The target is a bacterial desulfoferrodoxin ferrous iron-binding domain-containing protein, and the starting design is a helical minibinder of 78 residues.

Target sequence: MKKFFLLVSSIFFLAATAFADPPHFIKASYSKNRQEMNIAVEHMVNDPSKHFVKEVILSRGGEVIAKKEFDFQTSRRQQTMPPIKFAAQDGDEISVRAICNVKGEYETKISVKQIQKK

Starting design: SALDDIRRFRRALQNYNGNDDNEEIMELLRRMQRQYQERAERRRQRGQQQQQQAADDALDEMMDELLDEFFERAEQQQ

Structure prediction before any mutation:
């Protein structure tokens, strides 16, 4: 009886993951000279008009500094966006959180660093 | 055209070392990103014919690969 319930639960989890592919990686680069962050969210979907990253939230120290909303995805492999403008200093940590419109999210932290001139 | 912009960006990317003071690559990136979003929006609003979908998929793959390389090079300098 108990093992039957565990098997049913395992089947349910497999079915849920097959229909809800969450974002799995965030690529980001901050430019201090341009005061902007370039972001792309890896999110593999079959139909970008039906499954997509719906929201990207940038925060610093628990405070939201920018939000971008989408009602489609750029491609089947990622959500892209124009650069996001905001001021930041060396050592700032920016949390980038990407939320799927069906289910799931992914979050990463980006450290702002000074580019050394040679 | 979209292909011409892709070729320009690819050429500029070959010499890109992650330095964001290079105004040429950063402007090409911004223009390519804007065009990528605009094309995706038009596709979403119209729906797709089979021929148009294949061309869109090929352009998407090229743009996605170039963006991957851009972030890779930017990370190497950071």
């Amino acid at each position: 009886m108990k093992k039957f319930f565990l098997l049913v639960s395992s089947i349910f989890f497999l079915a849920a993951t097959a229909f809800a592919d969450p974002p799995h990686f965030i690529k980001a680069s901050y430019s201090k000279n341009r005061q902007e962050m370039n972001i792309a969210v890896e999110h593999m979907v079959n139909d970008p008009s039906k499954h997509f990253v719906k929201e990207v939230i940038l925060s610093r120290g628990g405070e939201v500094i920018a939000k971008k909303e989408f009602d489609f995805q750029t491609s089947r492999r990622q959500q892209t966006m124009p650069p996001i403008k905001f001021a930041a200093q060396d050592g700032d940590e920016i949390s980038v959180r990407a939320i799927c419109n069906v289910k799931g999210e992914y979050e990463t932290k980006i450290s702002v660093k000074q580019i050394q001139k040679k | 055209s979209a292909l011409d912009d892709i070729r320009r960006f690819r050429r500029a990317l070959q010499n890109y070392n992650g330095n964001d003071d290079n105004e040429e690559i950063m402007e090409l990136l911004r223009r390519m990103q804007r065009q990528y979003q605009e094309r995706a929006e038009r596709r979403r609003q119209r729906g797709q014919q089979q021929q148009q979908q294949a061309a869109d998929d090929a352009l998407d793959e090229m743009m996605d690969e170039l963006l991957d390389e851009f972030f890779e090079r930017a990370e190497q300098q950071q």

All structures and changes in binding described here come from a computational model that judges predicted interfaces, and none is measured.

The binder sits on the target mainly through its second and third helices. Helix 2 follows a long target loop, with binder Y36, Q37, A40 and R44 meeting target D71, F72, T74 and T80. Helix 3 presents acidic residues, D57, E61 and D68, to target R76, R77 and K27. Farther along it, binder F71 lies across the target's strands at K27, A28, S29, N38, I39 and A40. In a binder loop, D20 hydrogen bonds to target S31 and N33. Every mutation below is in the binder, and each round starts from the best design so far.

## Round 1: Q33->P

With Q33->P in helix 2, the design is predicted to bind better. The glutamine donates a hydrogen bond to the backbone of target M81, whereas proline rests against M81 and P82. A compact nonpolar ring may suit this methionine and proline surface better than a flexible amide, even though proline usually strains a helix. Nearby, binder Y36 gains contact with target S75, and binder E41 moves away from the like charge of target D71, which may also help. P33 is carried forward.

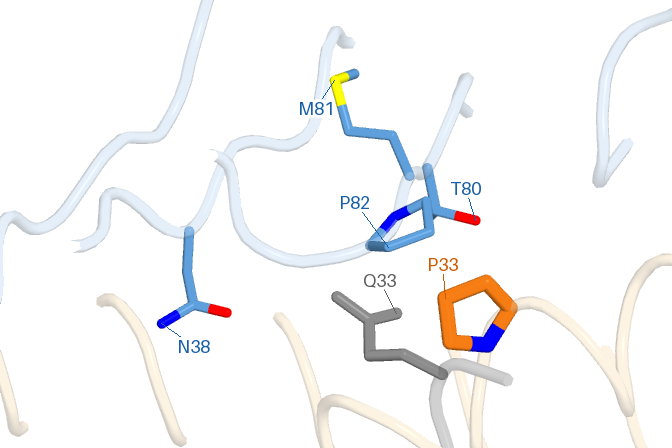
Q33->P beside target N38, T80, M81 and P82, with the old side chain in gray, the new one in orange and the target's residues in blue. These views use one predicted model apiece and draw its polar contacts as dashes; only those that persist from model to model count as bonds in the text.

## Round 2: D21->V, Y36->N, F71->W

The combination of D21->V, Y36->N and F71->W ranks far worse, and the model cannot place the binder with confidence. Before the change, binder D21 only grazes the target, Y36 covers target T74, S75 and T80, and F71 spans the strands. Tryptophan may be too bulky for the strand site, or asparagine too short to reach the loop, but the round cannot separate these possibilities. None of the mutations is kept.

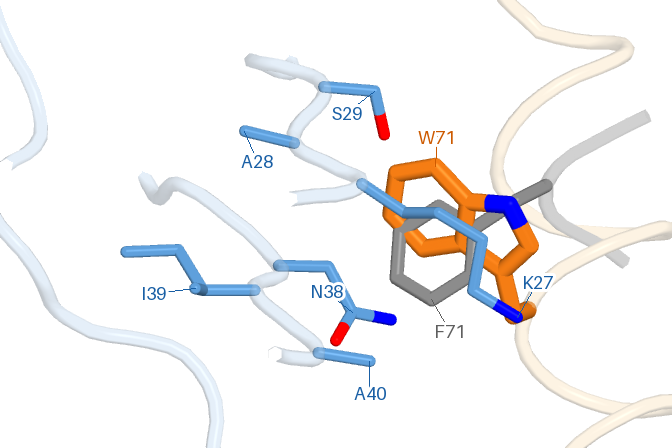
F71->W with target K27, A28, S29, N38, I39 and A40.

## Round 3: Y36->Q

Y36->Q on its own gives a poorer predicted binder. The tyrosine in helix 2 lies against target T74, S75 and T80. Glutamine still touches T74 and hydrogen bonds to T80, but loses S75, and binder E41 again approaches target D71. In this setting, the new hydrogen bond apparently does not make up for the lost ring surface and the closer negative charges. Y36 stays for now.

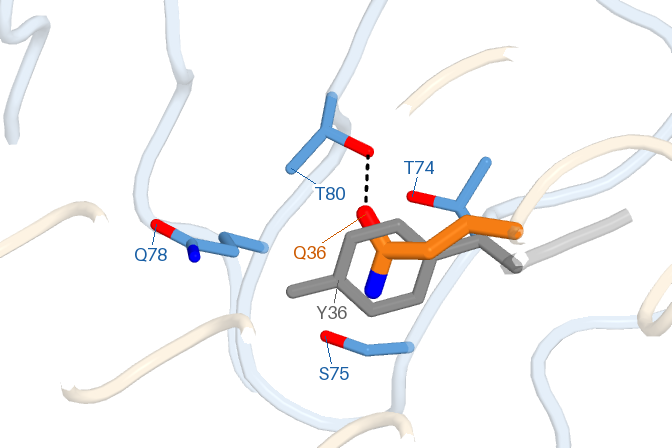
Y36->Q with target T74, S75, Q78 and T80.

## Round 4: M26->F

The calculation favors M26->F. Methionine at this helix 2 position touches target R34, and phenylalanine reaches both R34 and S31. A flat aromatic ring is a plausible partner for the long side chain of arginine. The gain comes despite the loss of a hydrogen bond from binder D20 to target N33 and a salt bridge from binder R30 to target E36. F26 joins P33 in the best design so far.

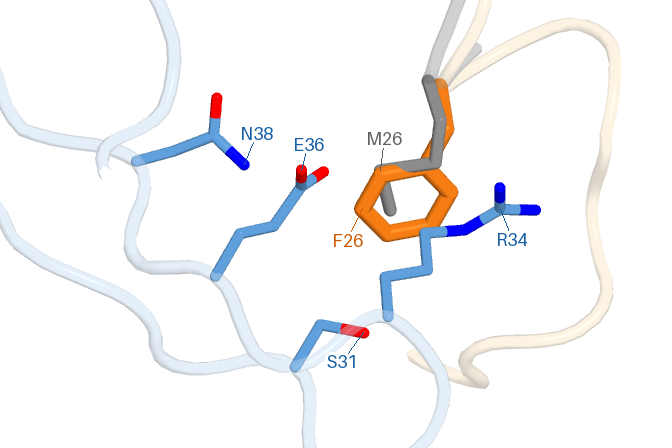
M26->F with target S31, R34, E36 and N38.

## Round 5: Y36->Q, M63->Q, Q77->N

Together, Y36->Q, M63->Q and Q77->N are predicted to bind more weakly. Binder Q36 again trades the tyrosine's broader coverage for contact with target T74 and a hydrogen bond to T80. In helix 3, position 63 has no lasting target contact with either side chain, and position 77 loses only a marginal approach to target K113. The result agrees with round 3, although the other mutations may contribute. The set is dropped.

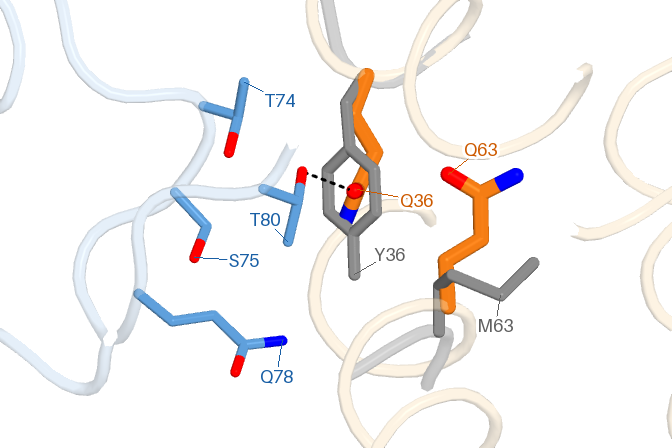
Y36->Q and M63->Q with target T74, S75, Q78 and T80.

## Round 6: L29->F, P33->Q, E75->Q

A design carrying L29->F, P33->Q and E75->Q ranks far worse. Binder F29 settles against target N38, which leucine hardly reaches, while Q75 gives up a faint contact with target K113. Restoring Q33 replaces the proline's packing against target M81 and P82 with hydrogen bonds to T80 and the M81 backbone. Binder D64 also loses interactions with target S75, R77 and Q78. Round 1 suggests that removing the proline is part of the cost, but it need not explain all of it. The best design so far is unchanged.

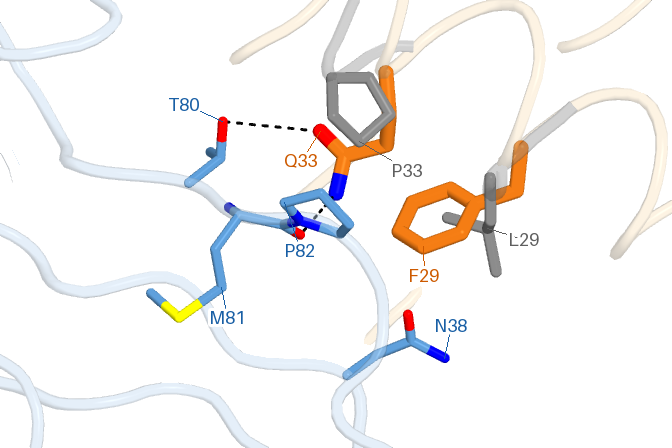
P33->Q and L29->F with target N38, T80, M81 and P82.

## Round 7: N15->Q, Y36->Q, Q48->G

With N15->Q, Y36->Q and Q48->G, the design is predicted to bind more tightly. Binder Q36 touches target T74 and hydrogen bonds to T80, just as in the rounds where it fared worse. Position 15 in helix 1 and position 48 in a loop have no steady target contact before or after. Binder L29 gains contact with target N38, and binder R34 with target P82, but both also appear in round 5.

The contacts therefore do not explain the reversal. The distant mutations may alter the binder's own shape, with glycine perhaps easing the turn between helices. All three are carried forward as a set.

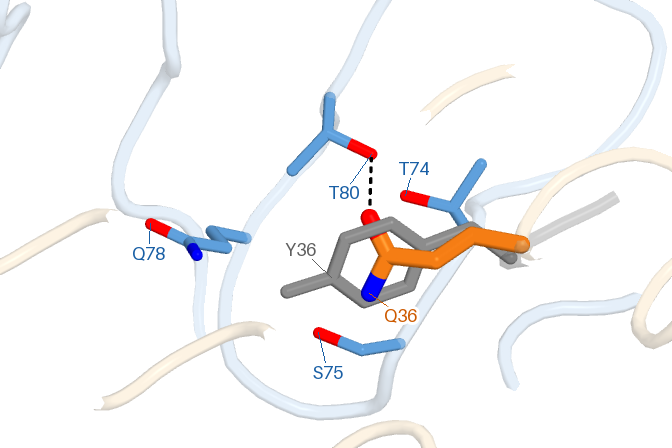
Y36->Q with target T74, S75, Q78 and T80.

## Round 8: N22->Y, D64->Q

N22->Y with D64->Q ranks about the same. Loop position 22 only brushes target R34 with either residue. In helix 3, binder D64 hydrogen bonds to target S75 and Q78 and forms a salt bridge with R77. Glutamine gives these up but hydrogen bonds to R77 and remains against R77 and Q78. Binder E61 gains a salt bridge to R77 as binder D68 loses one, so neighboring groups may share the job of meeting this arginine. Neither mutation is kept.

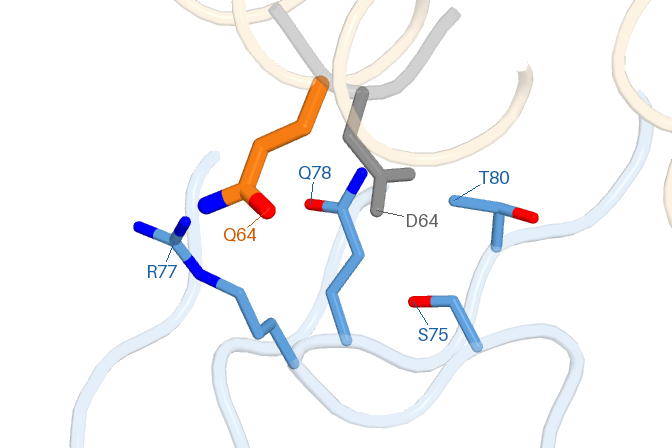
D64->Q with target S75, R77, Q78 and T80.

## Round 9: A58->L

Predicted binding is essentially unchanged by A58->L. Neither side chain at this helix 3 position makes steady contact with the target, so the extra nonpolar surface has no evident partner there. Binder Q37 merely shifts from target T74 to F72. A58 remains.

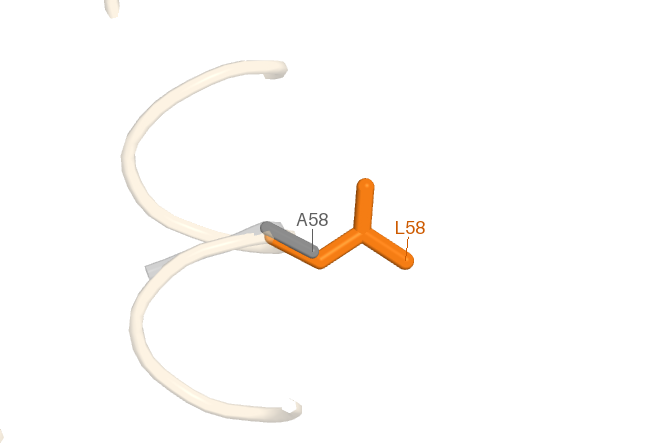
A58->L, with no target residue close enough to be drawn.

## Round 10: R30->N

The calculation neither favors nor disfavors R30->N. The arginine in helix 2 forms a salt bridge with target E36, sits near the like charge of target R34 and touches P83. Asparagine keeps only the P83 contact. Removing an attraction and a repulsion together may roughly cancel out. R30 is retained.

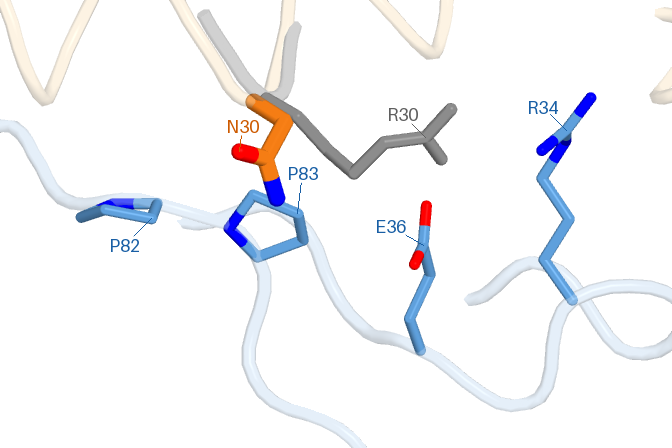
R30->N with target R34, E36, P82 and P83.

## Round 11: F26->V, A40->S

The pair F26->V and A40->S is predicted to bind worse. Binder V26 still touches target R34, though with a smaller side chain that is less suited to a helix. Binder S40 keeps the alanine's contact with target F72 and adds hydrogen bonds to the backbone of Q73 and T74, while binder D20 loses its bond to the target K32 backbone. Given round 4, losing the aromatic ring is a reasonable suspect, but the serine's own effect is unknown. Both mutations are dropped.

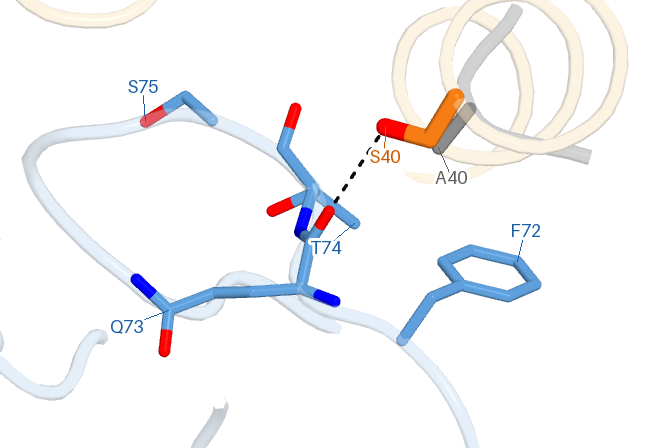
A40->S with target F72, Q73, T74 and S75.

## Round 12: F70->Y

F70->Y leaves the ranking about where it is. The phenylalanine in helix 3 only skims target S29 and N38, while tyrosine lies against S29 and hydrogen bonds to it. At the edge of the interface, such a bond may do little more than replace one to water. The binder keeps F70.

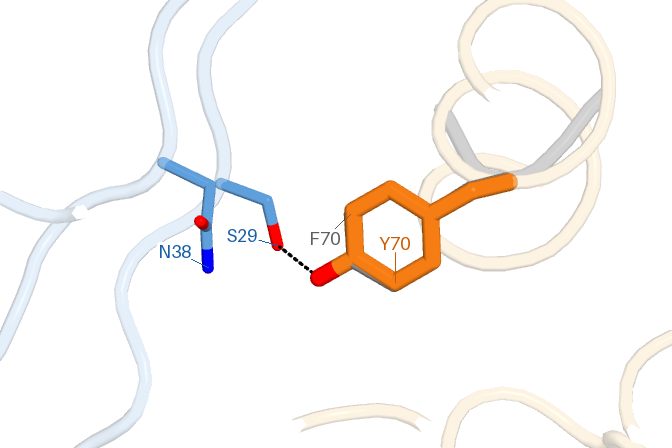
F70->Y with target S29 and N38.

## Round 13: R46->G, L67->I

R46->G with L67->I makes a better predicted binder. Loop position 46 has no steady target contact in either form, and both leucine and isoleucine at helix 3 position 67 rest on target T80. Around them, binder P33 extends to T80, Q37 regains target F72, and E61 forms a salt bridge with target R77. A subtly different fit at T80 or a more flexible loop could be responsible, and neither mutation can take the credit alone. Both are carried forward.

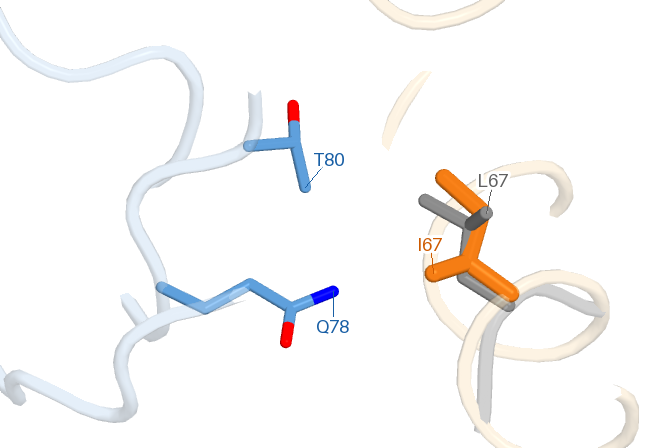
L67->I with target Q78 and T80.

## Round 14: D20->L, E61->Q, F71->E

The calculation strongly disfavors D20->L, E61->Q and F71->E together, and yields no reliable placement for the binder. Leucine cannot reproduce the side-chain hydrogen bonds of binder D20 in its site at target S31, K32 and N33. Glutamine removes the charge that binder E61 offers to target R77. Glutamate puts a charge where the F71 ring covers the strands. Any of these could be damaging, and all are discarded.

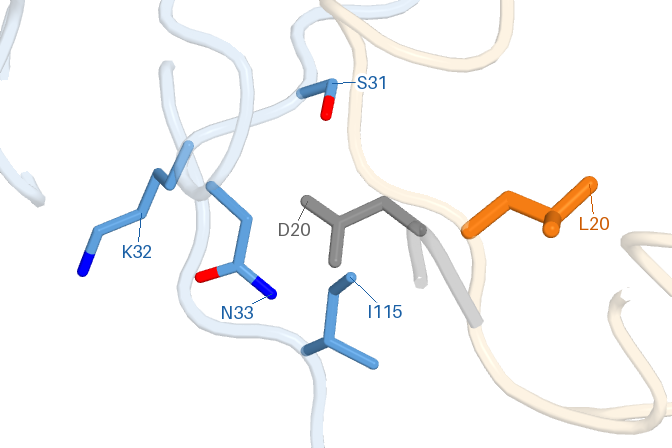
D20->L, with the variant laid onto the earlier design's pose, beside target S31, K32, N33 and I115.

## Round 15: Q37->E, Q45->R

With Q37->E and Q45->R, both in helix 2, the design is predicted to bind about as well as before. Binder Q37 touches target F72 and T74, whereas glutamate touches F72 and P82. Position 45 stays clear of the target. Binder R44 gains a salt bridge to target D71 but leaves F72, and binder E41 draws near D71, so gains and losses may balance. The pair is not kept.

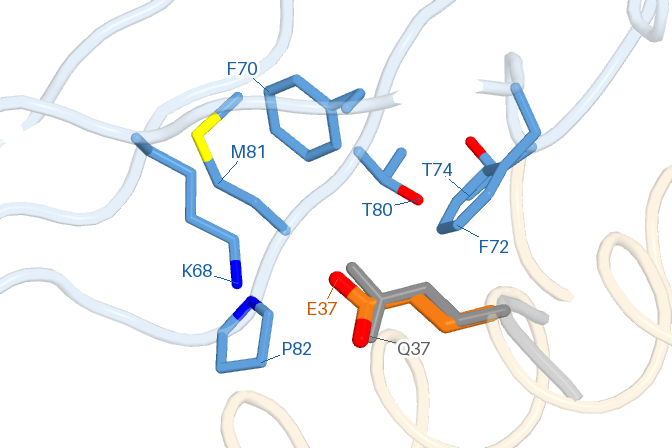
Q37->E with target K68, F70, F72, T74, T80, M81 and P82.

## Round 16: A40->H, I67->D, F70->D

The set A40->H, I67->D and F70->D is a far poorer predicted binder, with no trustworthy arrangement of the complex. Histidine may crowd the space that binder A40 fills beside target F72. The aspartates replace a nonpolar contact with target T80 and a ring near target S29 and N38, and may also destabilize helix 3. The individual effects cannot be told apart, and none is carried forward.

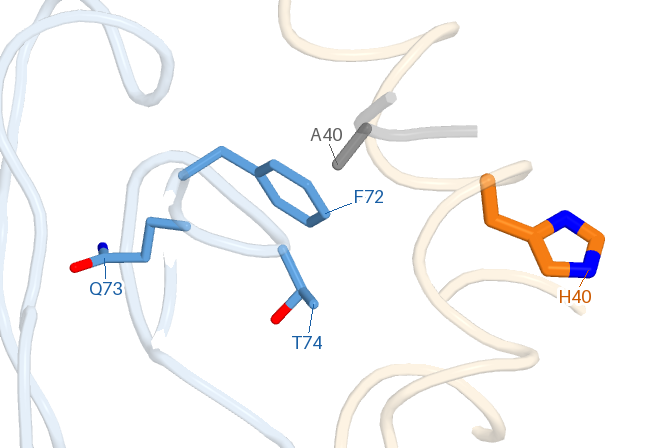
A40->H, with the variant laid onto the earlier design's pose, beside target F72, Q73 and T74.

## Round 17: Q37->E, Q77->N

Q37->E paired with Q77->N ranks level with the best design so far. Binder E37 again exchanges target T74 for P82 while holding F72, and position 77 has no stable contact either way. Binder R44 pairs with target D71 and leaves F72, and binder R43 loses its hydrogen bond to the T74 backbone. With round 15, this suggests that position 37 tolerates an acid without benefiting from it. Neither mutation is kept.

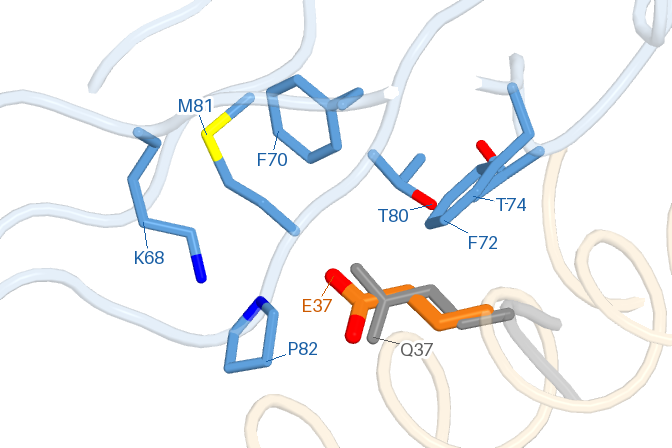
Q37->E with target K68, F70, F72, T74, T80, M81 and P82.

## The overall best design

The best design is the one from round 13, carrying N15->Q, M26->F, Q33->P, Y36->Q, R46->G, Q48->G and L67->I. It ranks far better than the start, and its interface is predicted with confidence.

Final design: SALDDIRRFRRALQQYNGNDDNEEIFELLRRMPRQQQERAERRRQGGGQQQQQAADDALDEMMDELIDEFFERAEQQQ

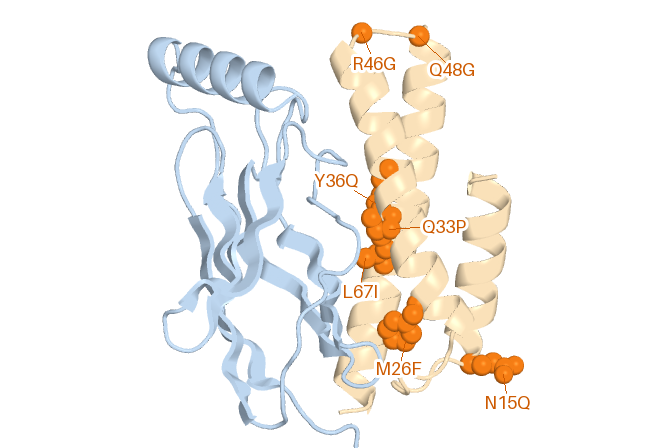
The whole final complex, with the target in pale blue, the binder in pale orange and the side chains that differ from the start as orange spheres.

## What this target wants from a binder

The predictions favor proline at binder position 33, against target T80, M81 and P82, and phenylalanine at position 26, against target R34. These are the gains shown by single mutations. The favored design also keeps F71 across the target's strands, D20 hydrogen bonding to target S31 and N33, a small A40 beside target F72 and a nonpolar I67 on target T80. Each is replaced only alongside other mutations when the ranking falls, so their individual importance is inferred.

Acidic E61, D64 and D68 on the binder meet target R77 and K27, although a variant with glutamine at 64 holds its rank. Position 36 depends on context, with glutamine favored only in the company of Q15 and G48. The improving sets also place glycine at loop positions 46 and 48, away from the target.

The predictions argue against combinations that put charges at the nonpolar positions 67, 70 and 71, enlarge residue 40 or 71, or strip the polar group from residue 20. They give little reason to add bulk away from the target or to pursue extra hydrogen bonds for their own sake, since the new bonds at positions 40 and 70 come with no predicted gain.